# Side-chain replacements in a minibinder against a Paenibacillus phage ABA sandwich domain-containing protein

The target is a phage ABA sandwich domain-containing protein from Paenibacillus.

Target sequence: MTQVKDKTDQQLNRALAELMGYSVTAKKGYWLKNPDGTIIADPFSRSTEEIAWTWAPDYCTDPAASLEVQAKALELNYKAYIDHLDEFVNTDELAICSEPSYRAIASLLLASPRERAEAAYVTLQGEK

Starting minibinder sequence: SEEEELMMKYIAPHLNEAQRAEPRRIFAESKSKAEHDARGSAFLARNIHSQKVLQNFIEALMQ

Predicted structure:
Amino acid sequence: MTQVKDKTDQQLNRALAELMGYSVTAKKGYWLKNPDGTIIADPFSRSTEEIAWTWAPDYCTDPAASLEVQAKALELNYKAYIDHLDEFVNTDELAICSEPSYRAIASLLLASPRERAEAAYVTLQGEK
Amino acid sequence: SEEEELMMKYIAPHLNEAQRAEPRRIFAESKSKAEHDARGSAFLARNIHSQKVLQNFIEALMQ
């Protein structure tokens, strides 16, 4: 099965947008619809579905967007999200004791938007 | 064209006199669809900041 790390930023952004409730409507062009029904599209750049998806949030690069999917993933399953984020941040420290270190916590708080997006995707998709 | 008619109907009323000249030039002067689309996109981004205006235009285009 395909690992999330093999996805481009564009592929991951679209996958997350779909999980967050975005969709594309095809009515004389391709229009991105956000979850509340508002259309997010350039009226002059609507010829393909791929173009419409470029208007989705840039979860992989935009810190604010990455925090949105983090919040959603934590709401769904905070233990799974934290476990996945830890795996992607790769702290390399062995857990010698049962208490989390301040360093390990800091590394999760400093995770990149891409790392948050990866962990959120795996969490929102469920364990497969 | 239908796009030009809809732009004049839904966008132009929200433009001042100087702003209205640019859409006419875009439709008259563009030599390709790519040029037309790029100039149209830039024009809307620069001059139209109301989501309600844009949503009304978008809904008309979807008809």
């Amino acid at each position: 099965m395909t690992q999330v790390k093999d996805k481009t930023d564009q592929q991951l952004n679209r996958a997350l947008a779909e999980l967050m409730g975005y969709s594309v409507t095809a009515k004389k062009g391709y229009w991105l619809k956000n979850p509340d029904g508002t259309i997010i599209a350039d009226p002059f750049s609507r010829s393909t579905e791929e173009i419409a998806w470029t208007w989705a949030p840039d979860y992989c690069t935009d810190p604010a967007a990455s925090l949105e999917v983090q919040a959603k993933a934590l709401e769904l399953n905070y233990k799974a999200y934290i476990d996945h984020l830890d795996e992607f941040v790769n702290t390399d420290e062995l857990a010698i004791c049962s208490e989390p270190s301040y360093r390990a916590i800091a590394s999760l708080l400093l995770a990149s938007p891409r790392e948050r997006a990866e962990a959120a995707y795996v969490t929102l998709q469920g364990e497969k | 064209s239908e796009e030009e008619e809809l732009m004049m109907k839904y966008i132009a009323p929200h433009l001042n006199e100087a702003q209205r000249a640019e859409p006419r030039r875009i439709f008259a002067e563009s030599k390709s669809k790519a040029e037309h689309d790029a100039r149209g996109s830039a024009f809307l981004a620069r001059n139209i900041h109301s989501q309600k205006v844009l949503q009304n235009f978008i809904e008309a285009l979807m008809q």

None of these binders has been made or assayed, and every structure and binding effect described is a computed prediction.

1. The first candidate combines p.Glu3Gln in binder helix 1 with p.Phe57Asp and p.Ile58Leu in helix 4, and is a poorer predicted binder than the starting design. Neither design can be placed reliably on the target, so contacts cannot explain the difference. The starting design remains the current lead.

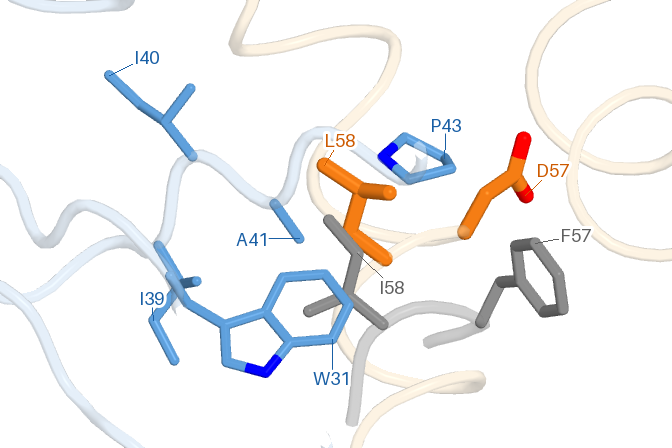
Binder replacements p.Ile58Leu and p.Phe57Asp near target Trp31, Ile39 and Pro43, with old side chains in gray, new ones in orange and target residues in blue. Only one of the repeated predictions is pictured each time, with dashes for its possible hydrogen bonds; some don't hold up in repeat predictions, and the text doesn't count them.

2. The replacement p.Gln55Tyr, in helix 4, is predicted to diminish binding. A flexible amide gives way to a bulky aromatic ring, but the binding geometry is uncertain before and after, leaving the cause open.

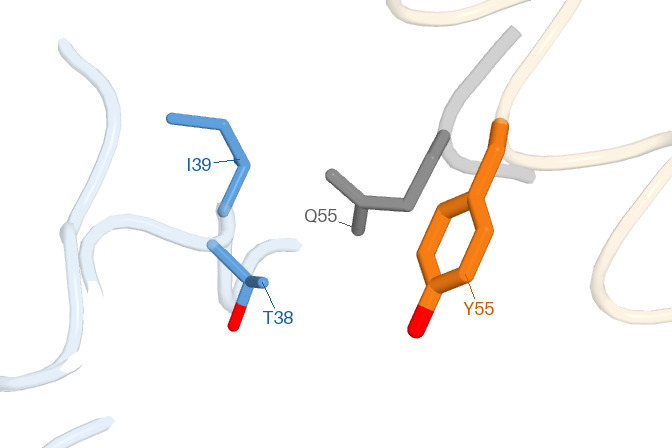
Binder p.Gln55Tyr beside target Thr38 and Ile39.

3. A candidate carrying p.Asp37Val and p.Leu44Asp in helix 3 and p.Leu61Val in helix 4 underperforms the current lead in silico. It moves a negative charge along helix 3 and shortens a hydrophobic side chain, with no dependable complex from which to judge these changes.

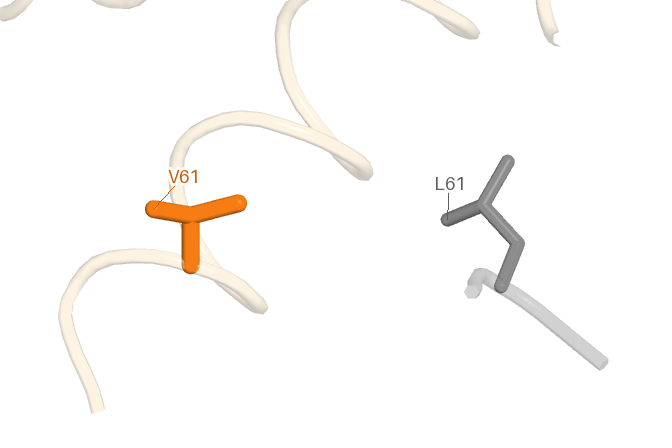
Binder p.Leu61Val, with the old binder laid onto the new pose and no target residue near enough to draw.

4. With p.Ile58Met, in helix 4, predicted affinity rises. The binder now adopts a well-defined position, with Met58 lying against target Trp31, Ile39, Ala41 and Pro43. Methionine is longer and more flexible than the β-branched isoleucine, which may let it follow this nonpolar surface from the strand tryptophan to the neighboring loop. This candidate becomes the current lead.

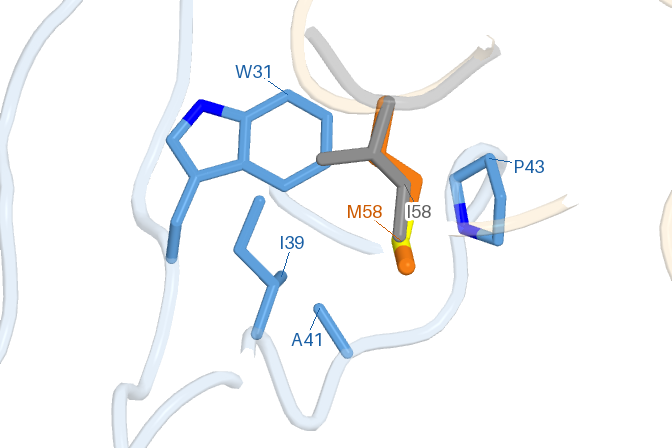
Binder p.Ile58Met among target Trp31, Ile39, Ala41 and Pro43.

5. At the adjacent position, p.Phe57Leu scores below the current lead in the predictions. Binder Phe57 rests on target Pro43, whereas the leucine variant has no reliable placement. Aromatic faces pair well with proline rings, and leucine probably cannot supply the same fit.

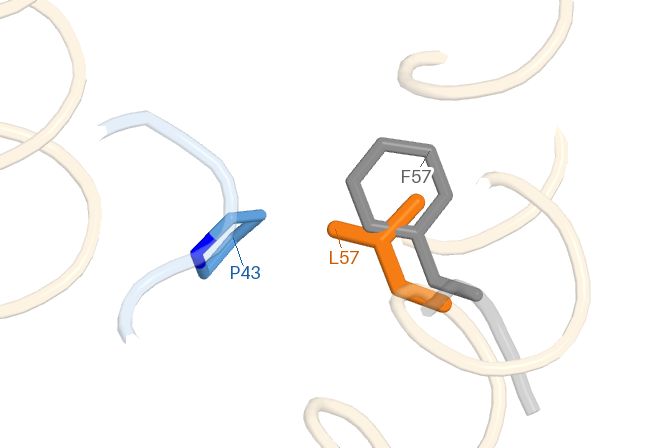
Binder p.Phe57Leu next to target Pro43.

6. Together, p.His36Leu, p.Asp37Glu and p.Met58Ile are predicted to diminish binding. In the current lead, His36 and Asp37 of helix 3 meet target Phe44, while Met58 covers the patch around target Trp31. With both regions altered, the docking becomes uncertain again. The return to isoleucine is a plausible contributor, given candidate 4, though the other replacements may matter too.

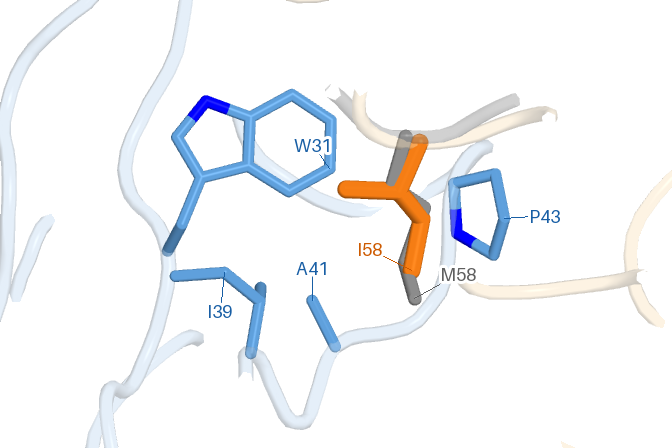
Binder p.Met58Ile with target Trp31, Ile39, Ala41 and Pro43.

7. On making p.Met62Gln, near the end of helix 4, predicted affinity falls sharply. Binder Met62 lies across target Trp31 and Ile39, and with glutamine the complex is no longer well defined. The two side chains are similar in length, which suggests that a polar amide is unwelcome on this hydrophobic surface.

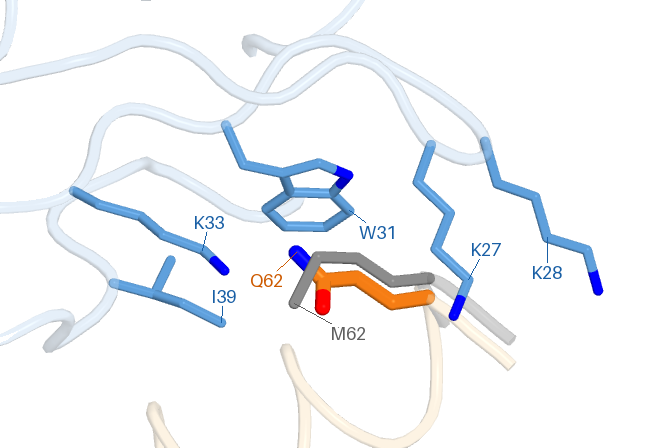
Binder p.Met62Gln near target Lys27, Trp31 and Ile39.

8. The p.Met58Leu candidate is a poorer predicted binder. The fit of Met58 against target Trp31, Ile39, Ala41 and Pro43 gives way to an unresolved binding mode. Since leucine and isoleucine both fall short, hydrophobicity alone seems insufficient, and methionine's unbranched shape may be what counts.

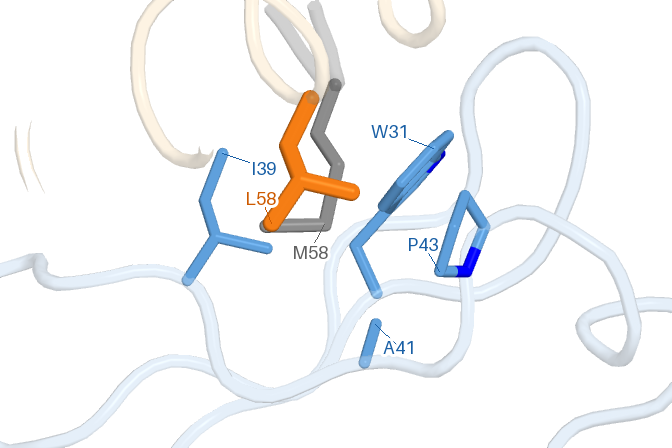
Binder p.Met58Leu facing target Trp31, Ile39, Ala41 and Pro43.

9. In helix 3, p.Gly40Leu is predicted to boost binding. Glycine only grazes target Phe44, whereas leucine sits against it. Binder Phe57 also gains contact with Phe44, although binder His36 leaves that residue and binder Leu44 leaves target Pro43. Better burial of the aromatic ring probably outweighs those losses, and leucine's greater preference for helices may help. The current lead now carries Leu40 and Met58.

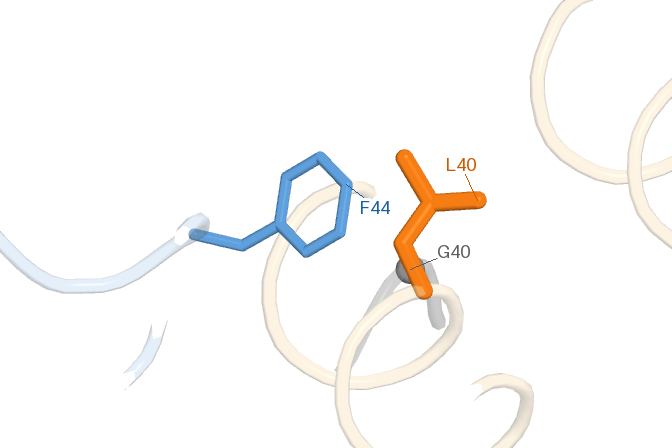
Binder p.Gly40Leu beside target Phe44.

10. The combination of p.Glu3Thr, p.Asp37Val and p.Met62Leu underperforms by a wide margin in silico. In the current lead, Glu3 brushes target Phe44 and Arg46, Asp37 leans on Phe44, and Met62 meets target Lys27, Trp31 and Ile39. The candidate has no trustworthy placement, and the loss cannot be assigned to any one replacement.

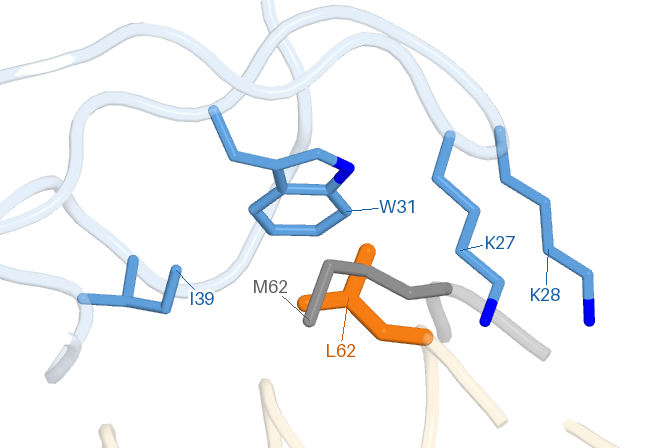
Binder p.Met62Leu near target Lys27, Lys28, Trp31 and Ile39.

11. A candidate with p.Glu2Ala, p.Asp37Met and p.Leu61Arg is a much poorer predicted binder. It removes the carboxylate that pairs with target Lys28, alters a neighbor of target Phe44, and puts a positive charge where leucine meets target Trp31 and Pro43. Any of these could be costly, and the new complex is too uncertain to tell them apart.

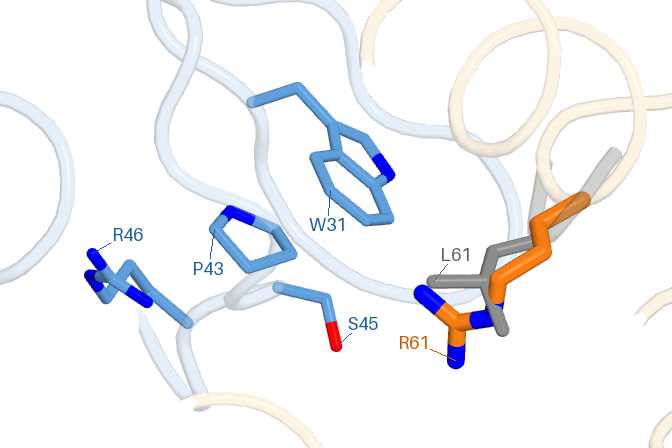
Binder p.Leu61Arg with target Trp31, Pro43, Ser45 and Arg46.

12. With p.Glu3Asp in helix 1, p.Pro23Leu in helix 2 and p.Gln51Asp in helix 4, predicted affinity rises greatly. Where Glu3 only skims target Phe44 and Arg46, Asp3 nestles against Phe44 and forms a salt bridge with Arg46, perhaps because the shorter chain positions its charge better. Binder Leu61 loses contact with target Pro43. Binder positions 23 and 51 have no lasting target contact before or after, though removing a proline could steady helix 2. The individual contributions are unknown, and all three replacements pass into the current lead.

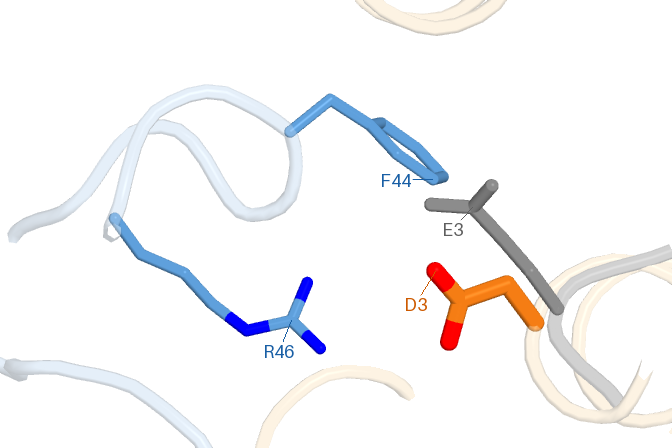
Binder p.Glu3Asp beside target Phe44 and Arg46.

13. The replacement p.Met62Tyr is predicted to diminish binding severely. Tyrosine keeps methionine's contacts with target Lys27, Trp31 and Ile39 and adds Thr25. However, binder Gln55 and Met58 no longer press against target Ile39, and binder Asp3 loses its salt bridge to target Arg46. The rigid ring seems to win a local contact by shifting the rest of the interface.

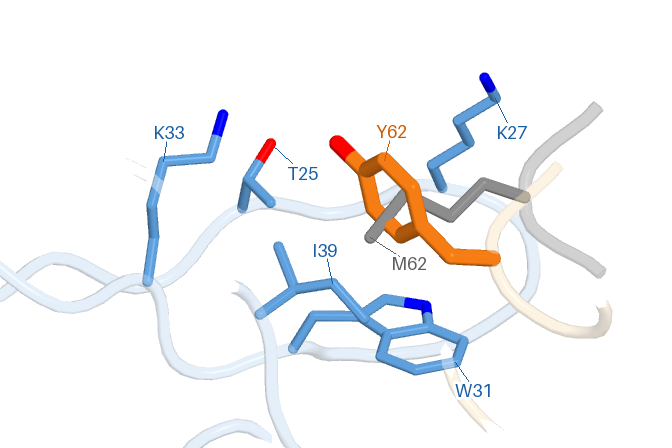
Binder p.Met62Tyr among target Thr25, Lys27, Trp31 and Ile39.

14. A candidate bearing p.Glu2Gln, p.Leu54Met and p.Glu59Ile scores far below the current lead in the predictions. Neutral Gln2 loses the salt bridge to target Lys28. In helix 4, Met54 newly reaches target Pro43, Leu61 returns to it, and position 59 stays at the fringe of target Ile39. The lost charge pair is a likely cause, although no candidate changes Glu2 alone.

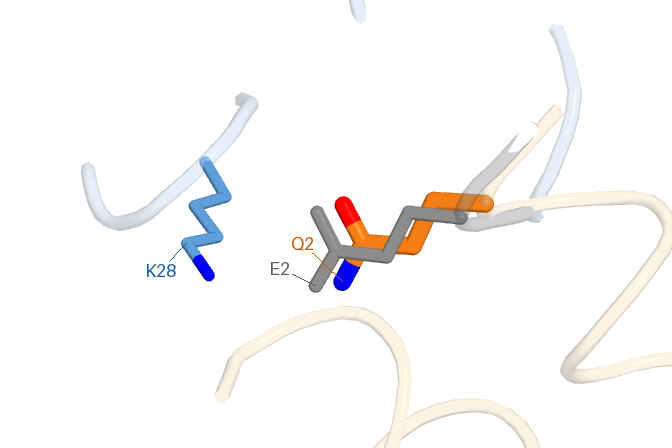
Binder p.Glu2Gln next to target Lys28.

15. With p.Met58Trp, predicted affinity falls steeply. Methionine fits against target Trp31, Ile39 and Pro43 in the current lead, while the tryptophan variant cannot be docked with confidence. The indole is probably too large and rigid for a site that appears to prefer a slender chain.

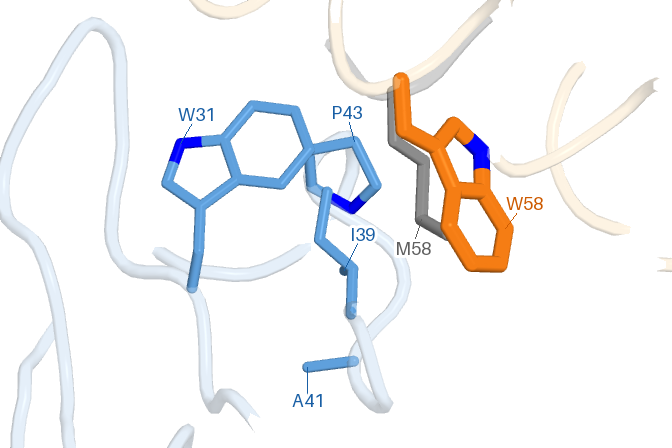
Binder p.Met58Trp near target Trp31, Ile39, Ala41 and Pro43.

16. The p.Phe57Trp candidate greatly underperforms the current lead in silico. Tryptophan touches target Pro43 and Phe44, as phenylalanine does, but its surroundings change. Binder Ser41 trades its hydrogen bond to target Asp42 for contact with Phe44, binder Met7 leaves Phe44, and binder Asp3 loses its salt bridge to target Arg46. Binder Gln55 gains contact with target Thr38. The larger ring may push the polar partners out of register.

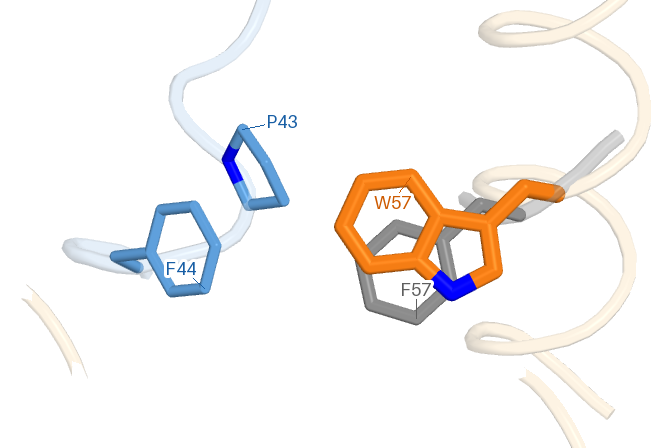
Binder p.Phe57Trp beside target Pro43 and Phe44.

17. Combining p.His36Lys with the reversions p.Leu40Gly and p.Met58Ile gives a far poorer predicted binder. Lys36 makes a glancing contact with target Phe44, where histidine has no steady one. Gly40 scarcely reaches that ring, and binder Phe57 loses it. Ile58 still meets target Trp31, Ile39 and Pro43, and binder Leu61 regains Pro43. Uncovering Phe44 and a less exact fit at position 58 may both contribute, in line with candidates 9 and 4.

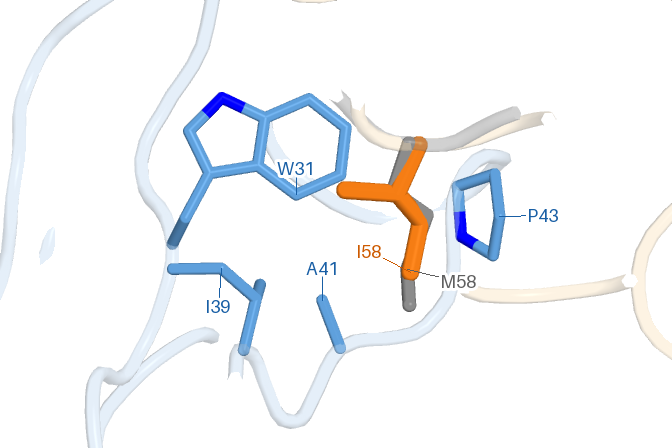
Binder p.Met58Ile among target Trp31, Ile39, Ala41 and Pro43.

The best design overall is candidate 12, which carries p.Glu3Asp, p.Pro23Leu, p.Gly40Leu, p.Gln51Asp and p.Ile58Met. It is a far better predicted binder than the starting design, and its interface is modelled with confidence.

Final sequence: SEDEELMMKYIAPHLNEAQRAELRRIFAESKSKAEHDARLSAFLARNIHSDKVLQNFMEALMQ

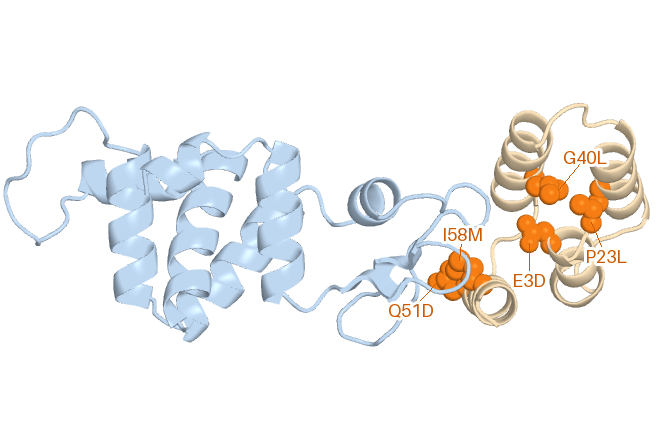
The whole final complex, with the target in pale blue, the binder in pale orange and side chains that differ from the start as orange spheres.

The predictions favor a binder that covers two neighboring hydrophobic areas of this target. The first, around target Trp31 and Ile39, takes flexible, unbranched methionines at binder positions 58 and 62, supported by Leu61. The second, target Pro43 and Phe44, suits phenylalanine at binder position 57 and leucine at 40, with binder Asp3, Met7, Asp37 and Leu44 also gathered around Phe44.

Around these areas, the favored design pairs binder Glu2 with target Lys28 and binder Asp3 with target Arg46, although the evidence for both acids comes from combined replacements. Its hydrogen bonds run from binder Ser41 to target Asp42, from binder Gln55 to the backbone of target Ile39, and through a backbone link between binder Gln63 and target Lys28.

The predictions disfavor branched or bulky side chains at binder position 58, glutamine or tyrosine at 62, leucine or tryptophan at 57, and glycine at 40. Less certainly, they disfavor neutralizing Glu2 or placing a positive charge at 61. Larger aromatic rings call for particular caution, since they can preserve local contacts while the interface loses a salt bridge elsewhere.